How does a small helical protein grip a surface where oily side chains lie among charges, amides and exposed backbone, much of it on loops? It has to cover the greasy parts while leaving each polar group either a partner or a way out to water. That is the problem posed by our target, a Fibrobacter succinogenes major paralogous domain-containing protein from Bacteroidota.

Here is the target sequence: MEQIIDVEGNYYRFVKIGDLYWTIDNFKSQSYSNGDPIFLALGDQEYLSAGNQAQGVVCDINNDSTLSDTHGKLYNWFAVHDNRGLAPEGWRIPSEEDWLKIETHLASERAEGVDCTEKYNLRYSGSRGINGAFGGHGKSGYWWRSMQESQSLMENWGRRLNLNANSFEKIDGFQRFGFSVRLVRDDL

And here is the 93-residue minibinder we start from: MKKLTVKELKKHLRKAIKKLEKARKNPETSKEDIGLLFDQIILLALELVEQDKKYKKKYKDILEKLAMEQRRSNDKDKVYRALVKFVKELIKR

Backbone model:
């Protein structure tokens, strides 16, 4: 299976979906693309303080590093949009248009009886709230979309998939929430 | 990031409070969804308090305490009611 490698040497499988390539492993680097470390916020107070300072954060799901290989890590908006970047060269955080293409393709496959959760390894990693609390592991997955500077404070920051749901839903977000990351690109 | 006006912030806060109150009464609403609504209200209220000079600095401290209390409290419903009451008073000002 084709894979990409991040700056730390982590591998991510990817597949073709329509005219996009999409990773099917959640991102797990603790470094920006230039090798600088992303702040690892273990404690709730550290997470709250980082949010107050507009600081990029990475964290393990439920502070359990053993989940990193299967579920990836969670990132706040500041990490995802840091100028140093997360994604390997040529790859990007999905835009709204990218997510719409992904959703349209998955809806077609689901109509044909495909188990898209299994096929695309859609892990229910949960999220991290502004006070550092984790929630939703095993029940919901949350993924960032890319954001414009003019984007509203509240609306359509990413996608959620609930256990047993048949489709992604747009979810309101905030810069301090921790969500999963997947990557896309147009060409190889 | 585009900043919301004080008027827009108050409108969003009224809507978010209604959503939280409805969600708390619905037994099918997950604890995670209630928590997201709580966080949404906290963040909007913090922005309101920071943008409008008529709000005292102590109001920011109260909101931050409520956010941390939600994590610690054995009675989360009490914390949710306290937030709703406080934010309703902020909006009226």
């Amino acid at each position: 299976m084709e894979q990409i490698i991040d700056v730390e040497g982590n591998y991510y499988r990817f597949v073709k979906i329509g005219d996009l390539y999409w990773t099917i492993d959640n991102f797990k680097s603790q470094s920006y693309s230039n090798g600088d470390p992303i702040f690892l916020a273990l404690g709730d107070q550290e997470y709250l303080s980082a949010g107050n300072q507009a600081q990029g954060v990475v964290c393990d799901i439920n502070n359990d590093s053993t989940l990193s290989d299967t579920h990836g890590k969670l990132y706040n908006w500041f990490a995802v949009h840091d100028n140093r970047g997360l994604a390997p060269e040529g790859w990007r955080i999905p835009s709204e248009e990218d997510w719409l293409k992904i959703e349209t393709h998955l809806a077609s496959e689901r109509a044909e009886g495909v188990d898209c959760t299994e096929k695309y390894n859609l892990r229910y990693s949960g999220s991290r709230g502004i006070n550092g609390a984790f929630g939703g592991h095993g029940k919901s997955g949350y993924w960032w979309r890319s954001m414009q500077e003019s984007q509203s404070l509240m609306e359509n920051w990413g996608r959620r998939l609930n256990l047993n749901a048949n489709s992604f839903e747009k979810i309101d977000g905030f810069q301090r929430f921790g969500f999963s990351v997947r990557l896309v690109r147009d060409d190889l | 990031m585009k900043k919301l006006t004080v008027k827009e912030l108050k409108k969003h806060l009224r809507k978010a409070i209604k959503k939280l109150e409805k969600a708390r009464k619905n037994p099918e609403t997950s604890k995670e969804d209630i928590g997201l609504l709580f966080d949404q209200i906290i963040l909007l209220a913090l922005e309101l308090v920071e943008q409008d000079k008529k709000y005292k600095k102590k109001y920011k401290d109260i909101l931050e305490k409520l956010a941390m209390e939600q994590r610690r409290s054995n009675d989360k419903d009490k914390v949710y009611r306290a937030l709703v009451k406080f934010v309703k008073e902020l909006i009226k000002r």

All the structures and binding effects we discuss are computed predictions, not measurements. At each step, a script makes one or two substitutions in the best design so far, which we call the reference.

We begin on the binder's second helix, with Glu32→Gly and Leu43→Pro. Glu32 only grazes the target's Gly135 and Gly136, while Leu43 rests against its Ile130, Phe174 and Arg176. The pair is predicted to bind far worse, and we discard it. No reliable bound arrangement emerges. Proline lacks the backbone hydrogen a helix needs, and glycine loosens the chain, so a damaged helix is plausible, though we cannot divide the blame.

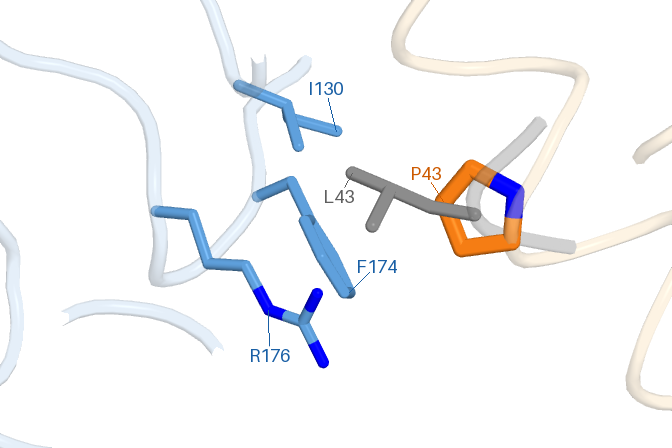
Leu43→Pro beside target Ile130, Phe174 and Arg176, with the old side chain gray, the new one orange and target residues blue. In every panel, a dashed line is a polar contact in that particular model; the discussion ignores those that don't recur across predictions.

The next step combines Asp39→Leu and Gln70→Asn. Binder Asp39 hydrogen-bonds to the backbone of target Ile130 and lies against that residue and Phe177. Gln70, on the third helix, hydrogen-bonds to target Asn131. Predicted affinity is much lower, and the variant cannot be placed with confidence. Leucine's side chain cannot make a hydrogen bond, and asparagine has less reach than glutamine, so either polar link may be the costly loss.

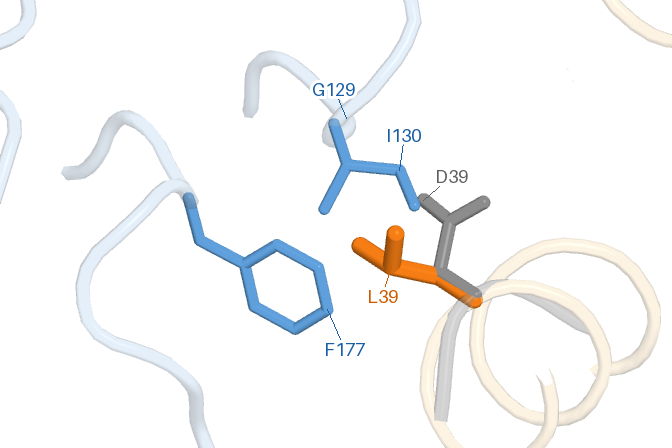
Asp39→Leu, laid onto the reference's pose, with target Gly129, Ile130 and Phe177.

Now consider Leu44→Gly with Glu64→Val. The binder's Leu44, on the second helix, touches target Met154, and its Glu64, on the third, brushes target Asn52. This variant is expected to be a much weaker binder, with no dependable complex to inspect. Glycine removes a hydrophobic side chain, and neither newcomer favors a helix, so both packing and fold may suffer.

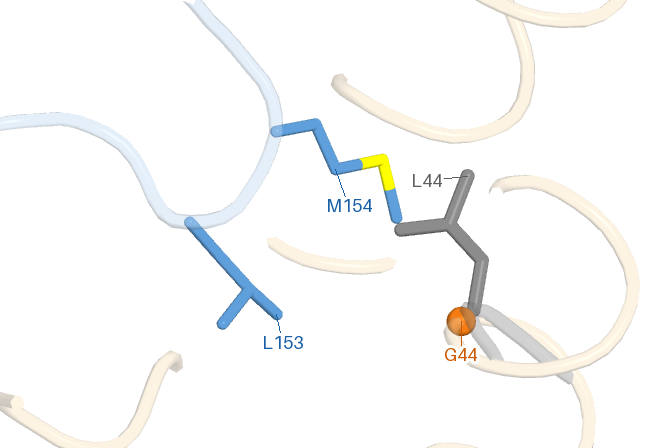
Leu44→Gly near target Leu153 and Met154.

Leu44→Asp comes alone, changing that same neighbor of target Met154. It is predicted to diminish binding sharply, again leaving the binder's placement uncertain. Here we can assign the effect to one position. The likely explanation is that a short, charged side chain pays to shed its water in surroundings that suit leucine.

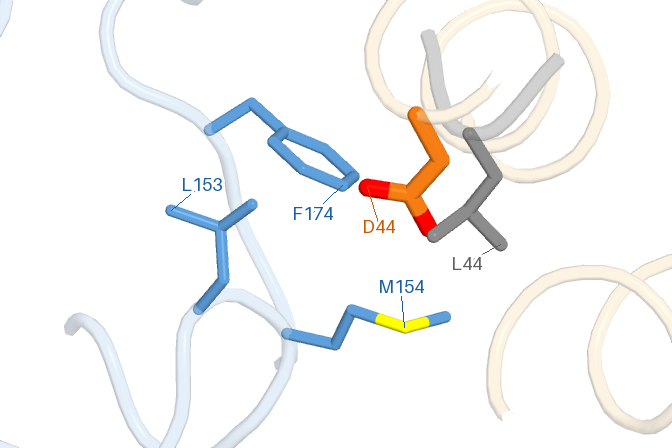
Leu44→Asp with target Leu153, Met154 and Phe174.

One helical turn back, Gln40→Pro replaces a binder glutamine that leans on target Phe174. The design is predicted to bind worse. We have no trustworthy contacts to read, but proline probably disturbs the helix as well as removing the glutamine's reach.

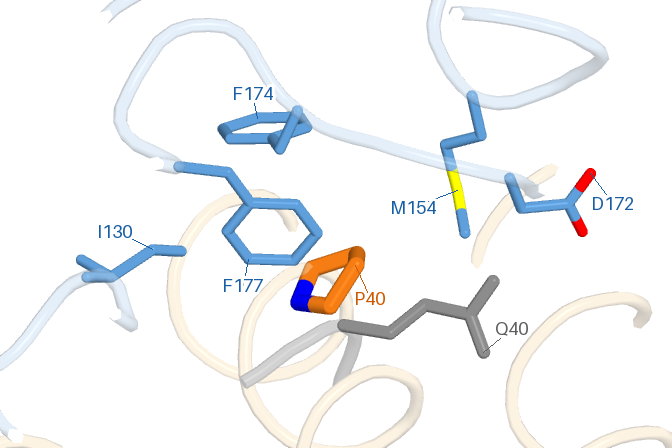
Gln40→Pro among target Ile130, Met154, Asp172, Phe174 and Phe177.

What about Gln40→Tyr, at that same contact with target Phe174? Predicted affinity is lower than for the reference, which is still our starting design, and no convincing complex appears. Tyrosine can sit in a helix, so its rigid bulk is the likelier difficulty. An aromatic neighbor does not guarantee room for another ring.

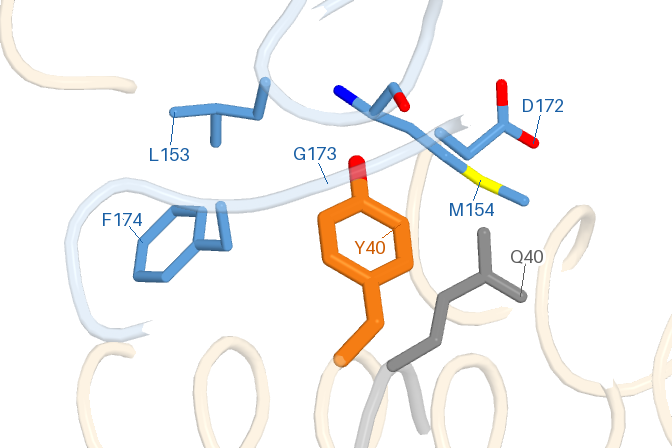
Gln40→Tyr with target Leu153, Met154, Asp172, Gly173 and Phe174.

On the third helix, Glu64→Asn alters the residue that just reaches target Asn52. This substitution is predicted to boost binding, and the variant becomes the reference. Asn64 lightly touches target Leu48 and Asn52, while the binder's Met68 gains contact with target Asp44. Perhaps a smaller, neutral amide suits a target helix that already carries an acid, although such faint contacts explain little.

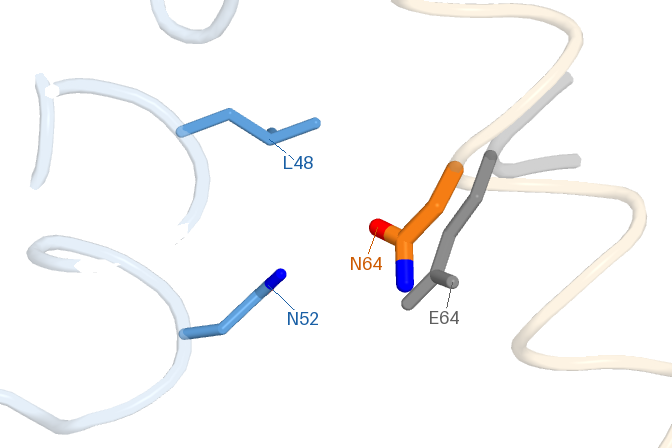
Glu64→Asn facing target Leu48 and Asn52.

With Asn64 in place, we try Leu43→Ile, where the leucine meets target Ile130, Phe174 and Arg176. The result is expected to be a stronger binder, so we carry it forward. Isoleucine keeps Ile130 and Phe174 and lets go of Arg176, and elsewhere binder Met1 picks up target Ser152. These side chains are isomers, which suggests that shape matters here: branching nearer the backbone may fit the hydrophobic patch more snugly.

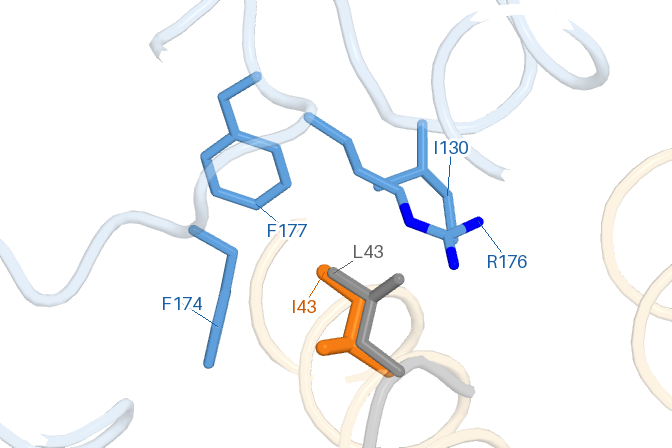
Leu43→Ile with target Ile130, Phe174, Arg176 and Phe177.

The following step pairs Lys2→Asp with Leu36→Phe. In the reference, Lys2, on the binder's N-terminal loop, shares a backbone hydrogen bond with target Gln151 and touches Ser152. Leu36, on the second helix, contacts target Phe177. Together they are predicted to bind worse, and neither is kept. Phe36 reaches target Tyr142, Phe177 and Phe179, but Asp2 has no stable partner, and binder Met1 loses target Ser152 and Gln175. A loosened terminus may outweigh whatever the ring adds, though neither substitution is tested alone.

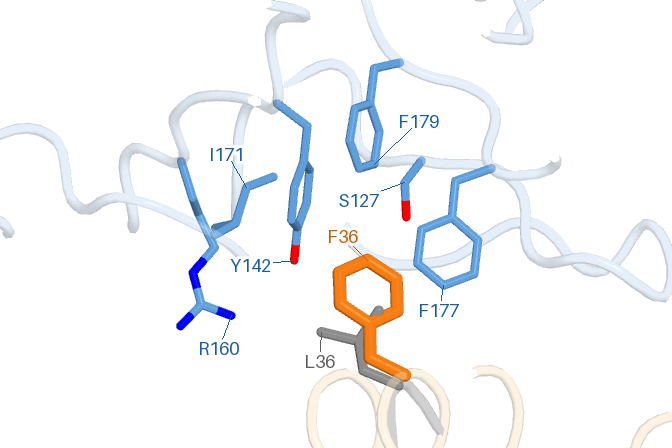
Leu36→Phe amid target residues including Tyr142, Arg160, Phe177 and Phe179.

Next come Glu47→Ala and Arg71→Ala. Glu47, on the second helix, lies against target Leu153. Arg71, on the third, forms a salt bridge with target Asp44 and also touches Asn131 and Ala133. Predicted affinity is far lower, so the reference stands. Ala47 makes no lasting contact, and Ala71 retains only Asn131. Binder Gln40 gains target Met154, but the binder's Met1, Lys2 and His12 all lose interactions. Trimming both long side chains may shift how the whole binder sits.

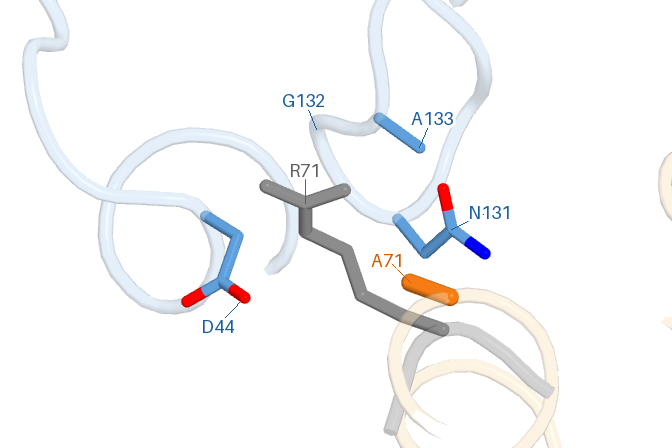
Arg71→Ala beside target Asp44, Asn131, Gly132 and Ala133.

Arg71→Asn now changes the partner of target Asp44 by itself. It is predicted to bind about as well as the reference, and we retain arginine. Asn71 touches only target Ala133, so the salt bridge appears dispensable. The previous loss could therefore come from Ala47, from alanine in particular at position 71, or from their combination.

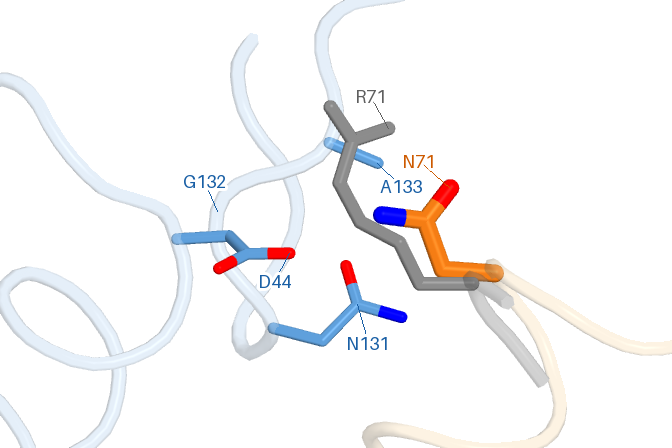
Arg71→Asn beside target Asp44, Asn131, Gly132 and Ala133.

We turn to Met1→Leu with Leu36→Met. The binder's first residue lies among target Gln151, Ser152, Leu153, Trp157 and Gln175, while Leu36 meets target Phe177. This pair is predicted to bind better, and both substitutions enter the reference. Leu1 exchanges Ser152 and Leu153 for target Trp77 and Met147, and Met36 adds target Tyr142. Binder Lys2 gains a backbone hydrogen bond with target Glu149, and binder Leu4 settles against target Ser152 and Met154. A better seated terminus could be responsible, as could a flexible methionine adapting to the aromatic rings.

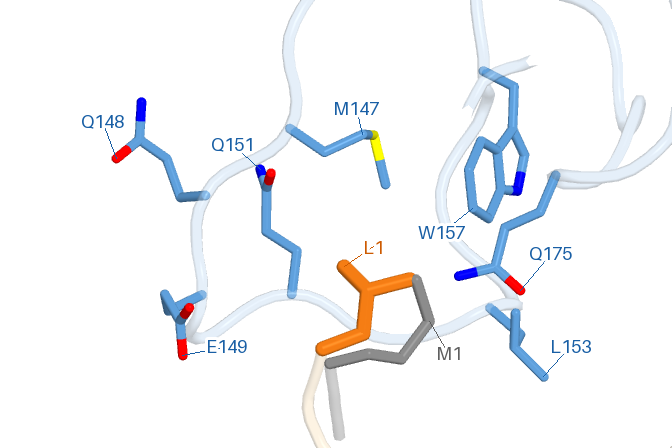
Met1→Leu among target residues including Met147, Gln151, Leu153, Trp157 and Gln175.

Another step introduces charges, through Gln40→Lys and Gln70→Glu. Binder Gln40 now hydrogen-bonds to the backbone of target Asp172 and touches Phe174 and Phe177, while Gln70 still bonds to target Asn131. Predicted affinity is essentially unchanged, and the glutamines stay. Lys40 forms a salt bridge with Asp172 and keeps Phe174, and Glu70 preserves the bond to Asn131. Binder Leu4 and Glu47 lose target Ser152 and Leu153, respectively. One polar interaction seems to replace another for no net gain.

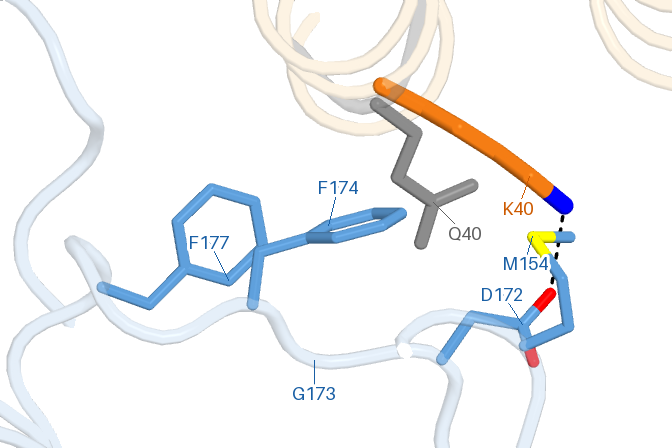
Gln40→Lys with target Met154, Asp172, Gly173, Phe174 and Phe177.

On the first helix, His12→Tyr changes a ring that rests on target Met154. The variant is expected to be a comparable binder and is not adopted. Tyrosine keeps that contact, and binder Leu4 adds target Leu153. Apparently either ring can cover the methionine.

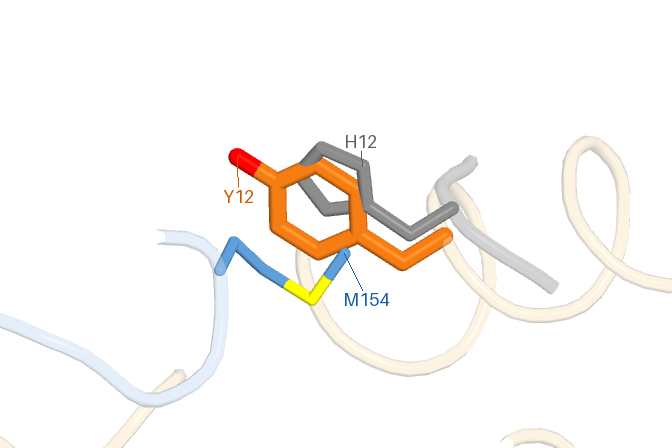
His12→Tyr next to target Met154.

Now Gln40→Lys returns, this time with Met68→Leu. Gln40 contacts target Asp172, Phe174 and Phe177, and Met68, on the third helix, contacts target Asp44, Leu48 and Asn131. Predicted binding stays about level, leaving the reference in place. Lys40 again pairs with Asp172, and Leu68 trades Asn131 for target Gln45. Binder Arg71 bonds to the backbone of target Gly132, and binder Arg72 forms a salt bridge with target Asp44. Lost packing at the binder's Leu1, Leu4 and Glu47 may offset these additions.

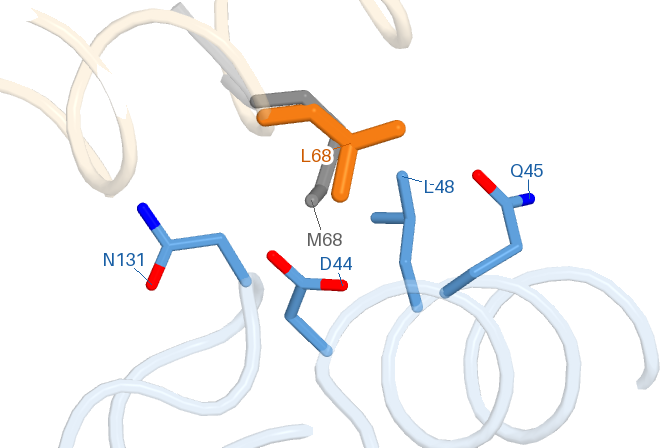
Met68→Leu facing target Asp44, Gln45, Leu48 and Asn131.

The best design overall thus carries Glu64→Asn, Leu43→Ile, Met1→Leu and Leu36→Met. It is predicted to bind far better than the start, with a confidently modelled interface in which binder Asn64 hydrogen-bonds to target Asn52 and binder Leu44 rests on target Phe174.

Here is its sequence: LKKLTVKELKKHLRKAIKKLEKARKNPETSKEDIGMLFDQIIILALELVEQDKKYKKKYKDILNKLAMEQRRSNDKDKVYRALVKFVKELIKR

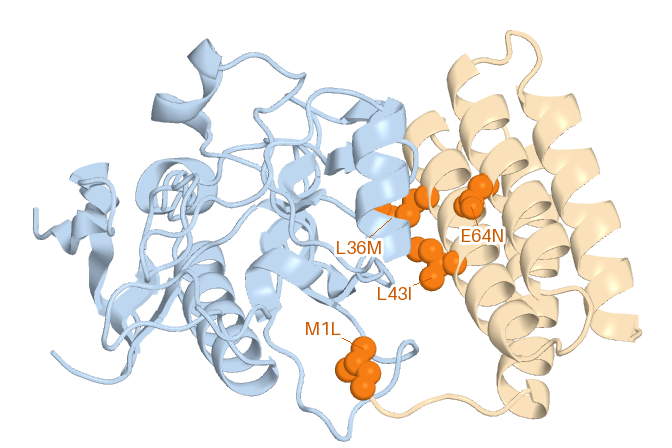
The whole final complex, with the target pale blue, the binder pale orange and side chains that differ from the start as orange spheres.

So what does this target want? The predictions favor an intact second helix laid across the target's Ile130, Phe174 and Phe177. On that helix, they favor isoleucine at 43, a hydrophobic residue at 44, a backbone-binding aspartate at 39 and a flexible polar side chain at 40. Methionine at 36 and leucine at 1 are favored as a pair, with the binder's N-terminal backbone bonded to target Glu149 and Gln151. On the third helix, they favor a small amide at 64 and keeping a partner for target Asn131 at 70, although the evidence for 39 and 70 comes only from paired substitutions.

Binder positions 12, 68 and 71 allow some latitude, and extra salt bridges bring no evident predicted gain. The predictions argue against proline or glycine in the second helix, an acid at 44 and a bulky ring at 40. They also disfavor combining aspartate at 2 with phenylalanine at 36, or cutting both 47 and 71 back to alanine.